User: How does this minibinder sit on its target, a putative restriction endonuclease domain-containing protein from Cyanophyceae?

Target: MSVQLSPHKFTVDDYGKMAEIGVLKAGDRVELIRGEIIEMSPIGTRHAATVARLINLFINRLGNRAIAWPQNSIQLGNNSQPQPDVTLLQPRDDFYATQHPQPQDIFLLVEVADTTLEGDRTIKIPLYAEHHIPEVWLVNLPENCLQVYRQPTATGYQIISQFYPGDTLSLQTFPDITINVNQILGTPPGV

Starting binder: MSKELLKRLMALIIKAQQVGGFTEKELKEIDRAIVFMLKEIDKMLRDGSDYSEKDMKESEKILDKIEARLKKAAKEAGVKLPPLN

Here is the predicted structure of the unmutated complex.
């Protein structure tokens, strides 16, 4: 049986009210994906280190040209509120204190996959494409590579590239920013 | 009290997604319980007004039935469920 049943399609408004009243507490690592409340996987040390490298890299290279948004919610339509590992957002004076970031606010969205790669590829990447997130990175820790998705359509991203240690790439929105993939992946375990 | 029922409902929904096998009738019953709990949350946020004891007890009965069915299905599938309450 491969059909995932959802008895109710939660809205972002429902989800926000549940958080406000205290049904969703700090220890509940959940996301709202296509109307379903889904548990997030635990974060290991390699995953956490990768997020830290990304945040440090982006802050040092971009400064006030973007807001680095680590492990915080974004809103995608009325039925999805994921928590990407890192998002780069258009600058805003209130730092999104009054509203969750939305697709038009997002320059780049990064997911770090240690044990969640298949879920990210089959569920989240298509969701991001449908909402026209312009560039998505999937940091594939098991395979020690960076997968880059660009040119979103309703059915997926049209350009998918893969980068390995030693390779460089530029951010789509900030082509003057060139990054060596080693700055993201770091040193593989056992070295 | 309604926070506890909604927490129980959320846990039930998450576990139901892992086990599967609910009938269309059972999904409709779960949906009705969800709608009821969301309406109770709206009341609490708006003015803290009293809730209907009858509707609360009916929702608890529905949740008890679904919880029992989920435990049976999980046992048959060899999946261990943590306590839901």
């Amino acid at each position: 049986m491969s059909v995932q049943l959802s008895p109710h399609k939660f809205t972002v408004d429902d989800y926000g009210k549940m958080a406000e009243i205290g049904v969703l507490k700090a220890g509940d690592r959940v996301e709202l994906i296509r109307g379903e409340i889904i548990e997030m996987s635990p974060i290991g040390t390699r995953h956490a280190a990768t997020v830290a490298r990304l945040i440090n890299l982006f802050i040092n290279r971009l400064g006030n040209r973007a807001i680095a948004w680590p492990q915080n919610s974004i809103q995608l339509g009325n039925n999805s509120q994921p928590q990407p590992d890192v998002t780069l957002l258009q600058p805003r004076d209130d730092f999104y204190a009054t509203q969750h970031p939305q697709p038009q606010d997002i320059f780049l969205l990064v997911e770090v996959a240690d044990t969640t790669l298949e879920g990210d590829r089959t569920i989240k990447i298509p969701l991001y494409a449908e909402h026209h997130i312009p560039e998505v990175w999937l940091v594939n820790l098991p395979e020690n590579c960076l997968q880059v998705y660009r040119q979103p359509t309703a059915t997926g991203y049209q350009i998918i590239s893969q980068f390995y240690p030693g390779d460089t790439l530029s951010l789509q929105t900030f082509p003057d920013i060139t990054i060596n993939v080693n700055q993201i992946l770091g040193t593989p375990p056992g070295v | 009290m309604s926070k506890e029922l909604l927490k129980r409902l959320m846990a039930l929904i998450i576990k139901a997604q892992q086990v599967g096998g609910f009938t269309e009738k059972e999904l409709k019953e779960i949906d009705r319980a969800i709608v009821f709990m969301l309406k109770e949350i709206d009341k609490m946020l708006r003015d803290g007004s009293d809730y209907s004891e009858k509707d609360m007890k009916e929702s608890e009965k529905i949740l008890d039935k679904i919880e029992a069915r989920l435990k049976k299905a999980a046992k048959e599938a060899g999946v261990k469920l943590p306590p839901l309450n």

Expert: It uses two helices. The first lies against the target's Val23, Leu24, Ile37 and Glu39. The second runs from the target loop carrying Pro7, His8 and Phe10 to the target helix carrying Asp14, Lys17, Glu20 and Ile21. All structures and outcomes here come from computational prediction, with nothing measured. Each candidate is built on and compared with the baseline, the best design so far.

User: What happens on mutating binder leucine 45 to lysine?

Expert: Leu45, on the second helix, rests against the target's Lys17, Glu20 and Ile21. The candidate ranks lower and is dropped. It has no reliable placement on the target, but a positive charge beside target Lys17 may be unfavorable.

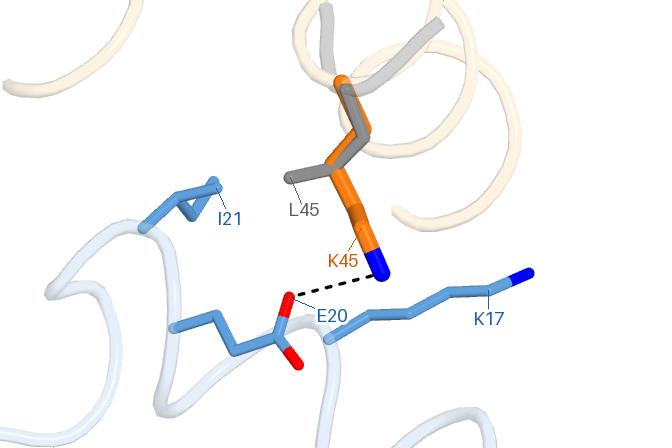
Leucine 45 to lysine near target Lys17, Glu20 and Ile21, with the old side chain gray, the new one orange and target residues blue. Only one of the repeated predictions is pictured each time, with dashes for its possible hydrogen bonds; the text goes by what most predictions agree on, which may be fewer bonds.

User: And isoleucine 41 to tyrosine?

Expert: Ile41, a helical turn earlier, touches the target's Lys17 and Ile21. The mutation is predicted to destabilize the complex greatly, so isoleucine stays. No dependable arrangement emerges; the ring may be too large to fit against the target helix.

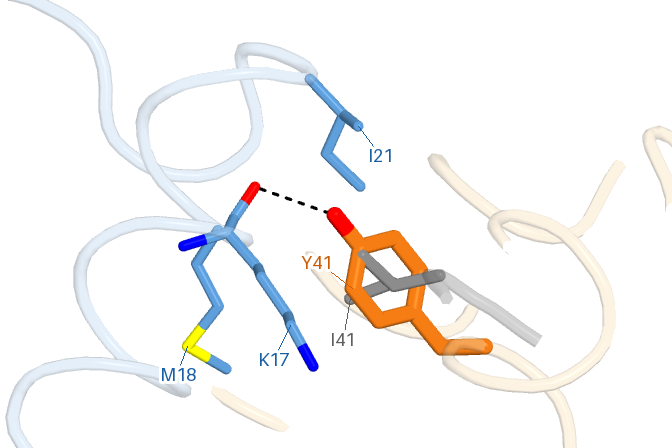
Isoleucine 41 to tyrosine, with target Lys17, Met18 and Ile21.

User: What about methionine 10 to leucine?

Expert: Met10, on the first helix, contacts the target's Val23, Leu24 and Ile37. Predicted affinity is higher, and Leu10 enters the baseline. It keeps Val23 and Leu24 but gives up Ile37, while binder Leu38 gains target Phe10. A shorter, less flexible hydrophobic side chain may let both helices settle better.

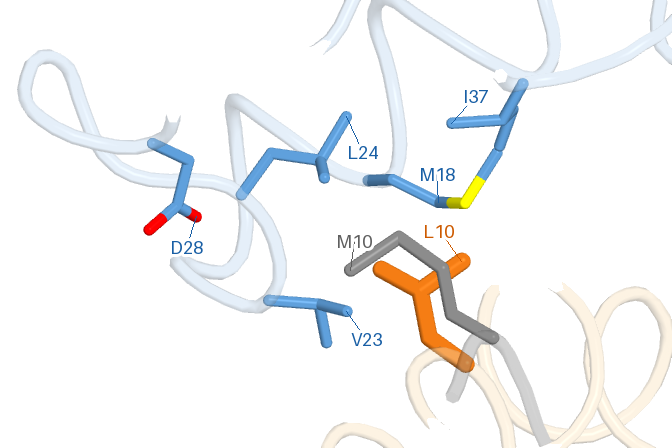
Methionine 10 to leucine among target Met18, Val23, Leu24 and Ile37.

User: How about glutamine 18 to methionine with leucine 38 to tyrosine?

Expert: Gln18, on the first helix, hydrogen-bonds to target Glu39, and Leu38, on the second, meets target His8, Phe10 and Asp14. The pair ranks far lower and is discarded. Its placement is uncertain. Losing the hydrogen bond, crowding from the ring, or both could be responsible.

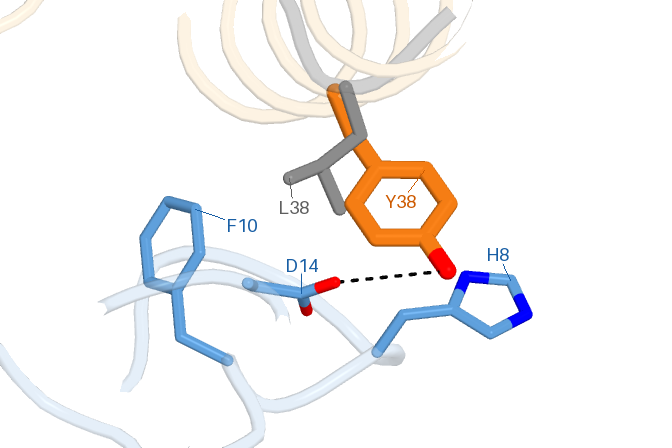
Leucine 38 to tyrosine beside target His8, Phe10 and Asp14.

User: What does methionine 37 to isoleucine do?

Expert: Met37, on the second helix, reaches target Phe10. The predicted effect is negative, so methionine remains. Ile37 makes no lasting contact with the target, probably because its shorter, branched side chain cannot span the gap.

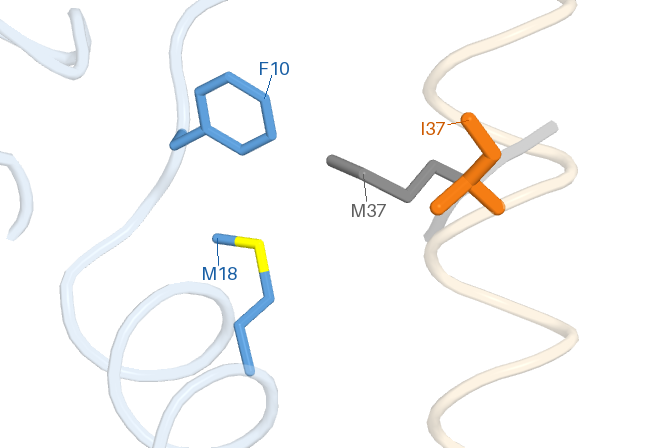
Methionine 37 to isoleucine, with target Phe10 and Met18.

User: And methionine 37 to isoleucine together with leucine 38 to tyrosine?

Expert: Both original residues touch target Phe10, and Leu38 also meets target His8 and Asp14. Predicted affinity is far lower, and neither mutation is kept. There is no trustworthy structure to inspect. Since Ile37 alone costs less, Tyr38 appears to add harm, perhaps through its bulk.

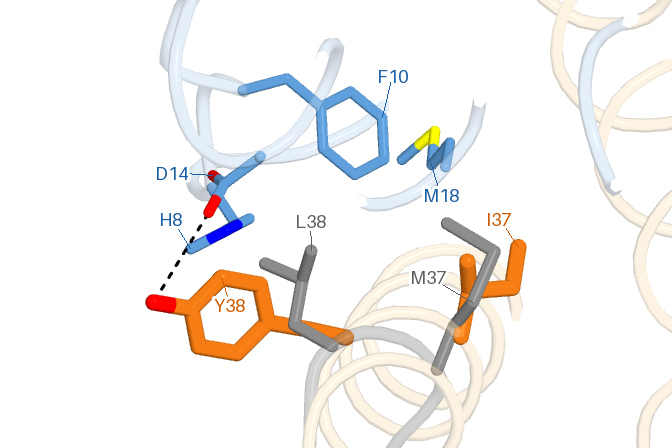
Methionine 37 to isoleucine and leucine 38 to tyrosine near target His8, Phe10, Asp14 and Met18.

User: What about lysine 15 to glutamine with leucine 38 to phenylalanine?

Expert: Lys15, on the first helix, forms a salt bridge with target Glu39, while Leu38 lies against target His8, Phe10 and Asp14. This candidate ranks lower, and the baseline holds. Gln15 has no persistent partner, and Phe38 trades target His8 for Met18. Binder Ile14 also loses target Glu39, and binder Ile34 and Met37 lose target Phe10. The ring may displace its neighbors, but its effect cannot be separated from the missing salt bridge.

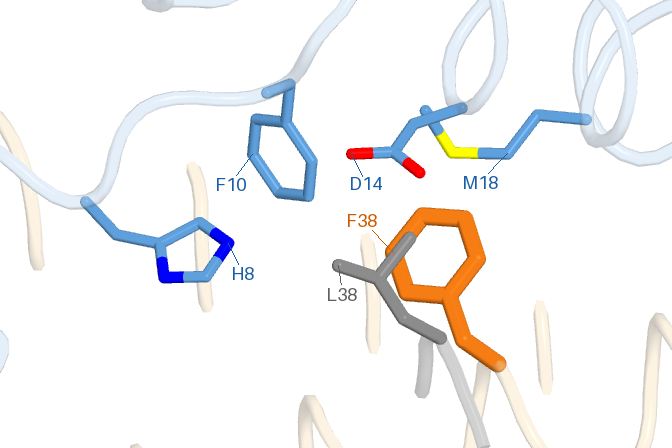
Leucine 38 to phenylalanine among target His8, Phe10, Asp14 and Met18.

User: How does glutamate 24 to methionine fare?

Expert: Glu24, early in the second helix, has no regular contact with the target. The predicted effect is neutral, and the mutation is left out. Met24 finds no partner either, which likely explains the indifference.

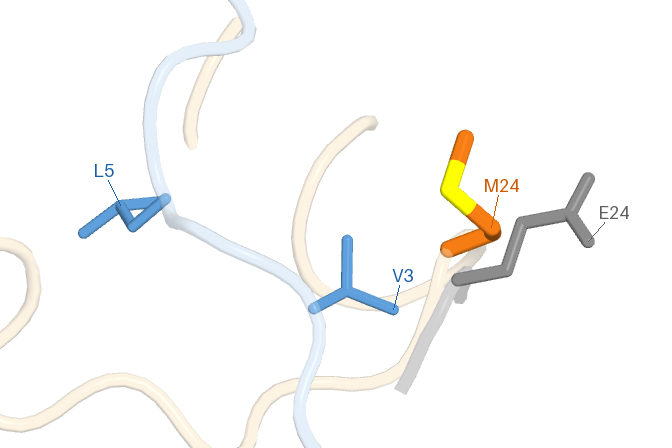
Glutamate 24 to methionine, with target Val3 and Leu5.

User: And leucine 45 to isoleucine?

Expert: Leu45 touches target Lys17, Glu20 and Ile21. The candidate ranks about level, so leucine stays. Ile45 keeps those partners, and binder Leu27 picks up target Pro7. Taken with the lysine result, this suggests that hydrophobic character matters more here than exact branching.

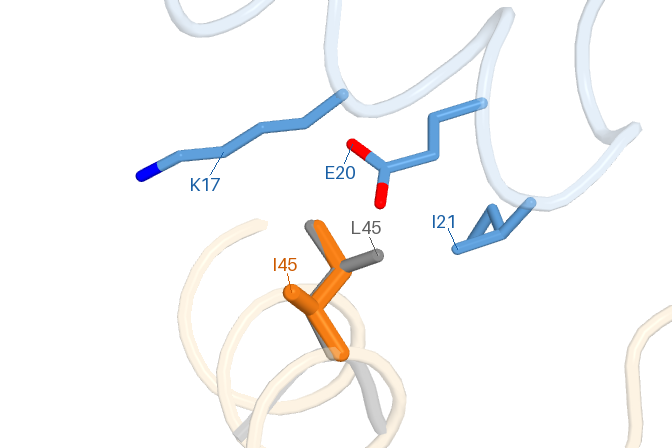
Leucine 45 to isoleucine beside target Lys17, Glu20 and Ile21.

User: What happens with lysine 3 to leucine?

Expert: Lys3, near the start of the first helix, lies against target Gly22. Predicted affinity is essentially unchanged, and lysine is retained. Leu3 touches both Gly22 and Val23 on the target, so an added hydrophobic contact need not bring a gain.

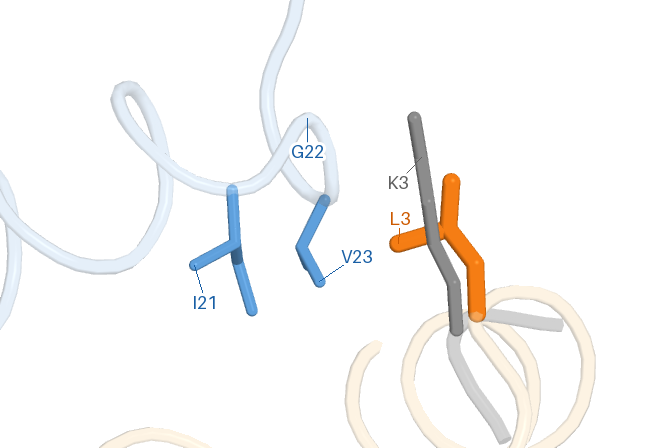
Lysine 3 to leucine near target Ile21, Gly22 and Val23.

User: What about proline 83 to lysine?

Expert: Pro83 sits in a loop near the binder's end and does not engage the target. The candidate ranks about the same and is not adopted. Lys83 also lacks a stable contact, presumably being too far from the interface to matter.

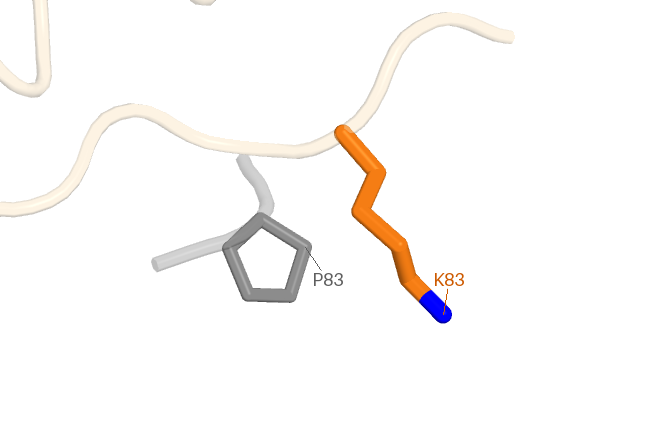
Proline 83 to lysine, with the old binder laid onto the new pose and no target residue close enough to draw.

User: And leucine 6 to aspartate?

Expert: Leu6, on the first helix, leans on target Val23. The mutation is predicted to stabilize the complex greatly, and Asp6 joins Leu10 in the baseline. Asp6 still touches Val23, but contacts shift elsewhere. Binder Leu10 exchanges target Val23 for Ile37, and binder Leu27 and Ile30 gain target Pro7. Binder Met37 loses target Phe10, and binder Leu45 loses target Ile21. The binder may be reseating itself, though aspartate's own contact does not explain so large a gain.

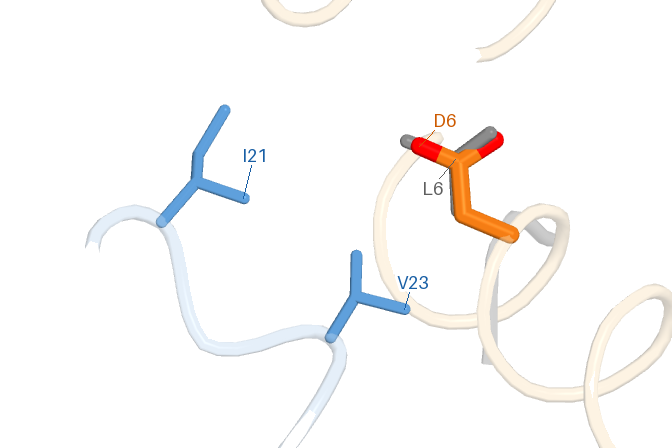
Leucine 6 to aspartate beside target Ile21 and Val23.

User: How about isoleucine 34 to tyrosine?

Expert: Ile34, midway along the second helix, meets target Pro7, His8 and Phe10. The predicted effect is strongly negative, and the baseline stands. Tyr34 keeps His8 and Phe10 but loses Pro7. Binder Leu38 also loses target Met18, while binder Leu45 regains target Ile21. The large ring plausibly tilts the helix against the target loop.

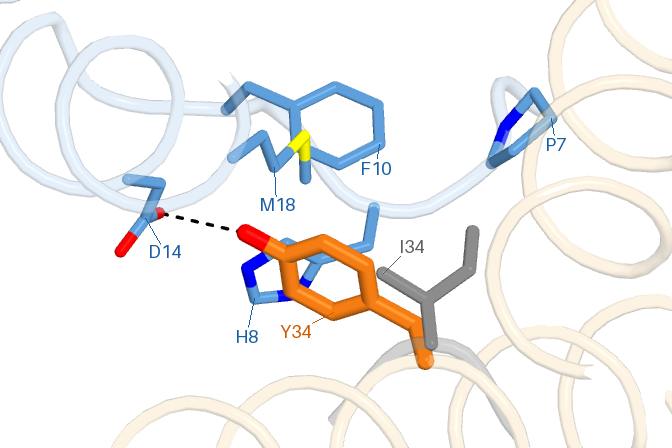
Isoleucine 34 to tyrosine among target Pro7, His8, Phe10, Asp14 and Met18.

User: What do glutamine 18 to aspartate and aspartate 31 to lysine do together?

Expert: Gln18 hydrogen-bonds to target Glu39, and Asp31, on the second helix, to target His8. Predicted affinity is much lower, so both originals stay. The binder cannot be placed with confidence. Asp18 could repel Glu39, and Lys31 cannot accept a hydrogen bond through its side chain, but neither mutation can be singled out.

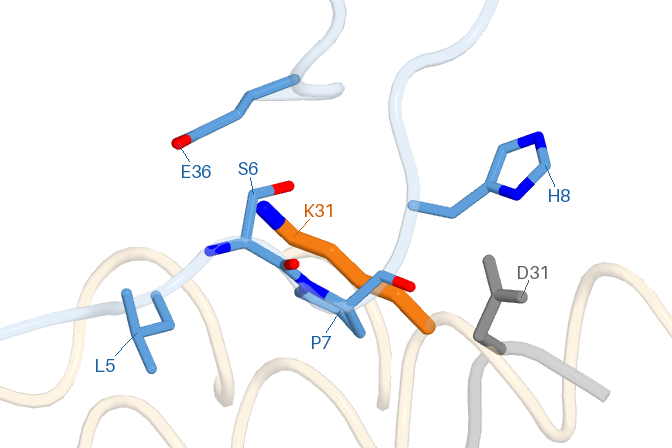
Aspartate 31 to lysine, laid onto the earlier design's pose near target Pro7, His8 and Glu36.

User: And isoleucine 13 to valine with isoleucine 34 to valine?

Expert: Ile13, on the first helix, only grazes target Pro7 and Phe10, while Ile34 contacts both and target His8. The pair ranks higher and becomes part of the baseline. Val13 now rests against Pro7 and Phe10, and Val34 keeps His8 and Phe10. Binder Leu27 gains target Gln4, while binder Leu38 loses target Phe10. Smaller side chains may let the target loop come closer, though each valine's share is unknown.

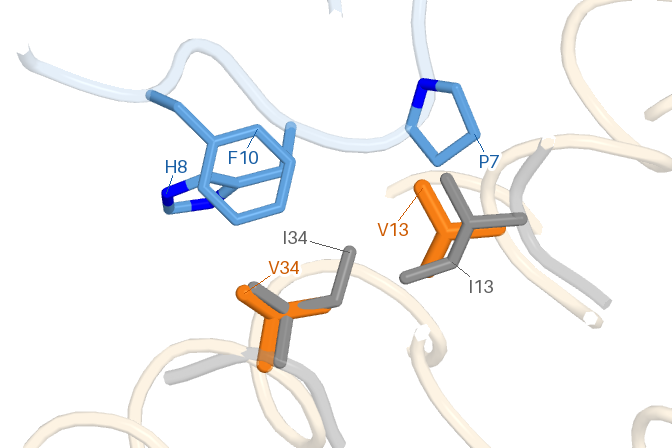
Isoleucines 13 and 34 to valine, with target Pro7, His8 and Phe10.

User: What about leucine 27 to arginine?

Expert: Leu27, on the second helix, lies along target Gln4, Ser6 and Pro7. The mutation is predicted to destabilize the complex and is set aside. Arg27 retains only Pro7, suggesting that a long, charged side chain covers this stretch less well than leucine.

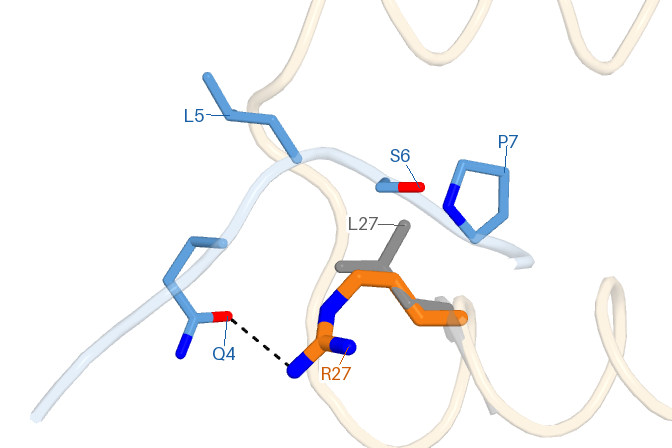
Leucine 27 to arginine beside target Gln4, Leu5, Ser6 and Pro7.

User: Which design is best overall?

Expert: It combines leucine 6 to aspartate, methionine 10 to leucine, and isoleucines 13 and 34 to valine. It ranks far higher than the start, and its interface is predicted with confidence.

Final binder: MSKELDKRLLALVIKAQQVGGFTEKELKEIDRAVVFMLKEIDKMLRDGSDYSEKDMKESEKILDKIEARLKKAAKEAGVKLPPLN

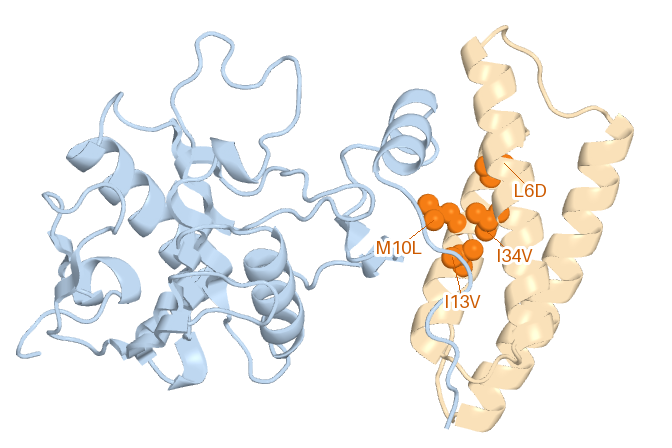
The final complex, with the target pale blue, the binder pale orange and side chains that differ from the start as orange spheres.

User: What does this target want from a binder?

Expert: The predictions favor two helices with a face of modestly sized hydrophobic side chains. Binder Leu10 meets target Met18 and Leu24. Binder Val13 and Val34, favored as a pair, flank target Phe10, while binder Leu27 and Ile30 cover target Pro7. Against the target helix, the preference is for methionine's reach at binder position 37, leucine at 38, isoleucine at 41, and leucine or isoleucine at 45.

Around that face, aspartate is strongly favored over leucine at binder position 6, for unclear reasons. The best design also keeps hydrogen bonds from binder Gln17 to the backbone of target Ile37, binder Gln18 to target Glu39 and binder Asp31 to target His8, plus a salt bridge from binder Asp42 to target Lys17. Their individual contributions are untested.

The predictions disfavor tyrosine at binder positions 34 and 41, arginine at 27, lysine at 45 and isoleucine at 37. Aromatic rings at 38 also look unfavorable, although they appear only alongside other mutations.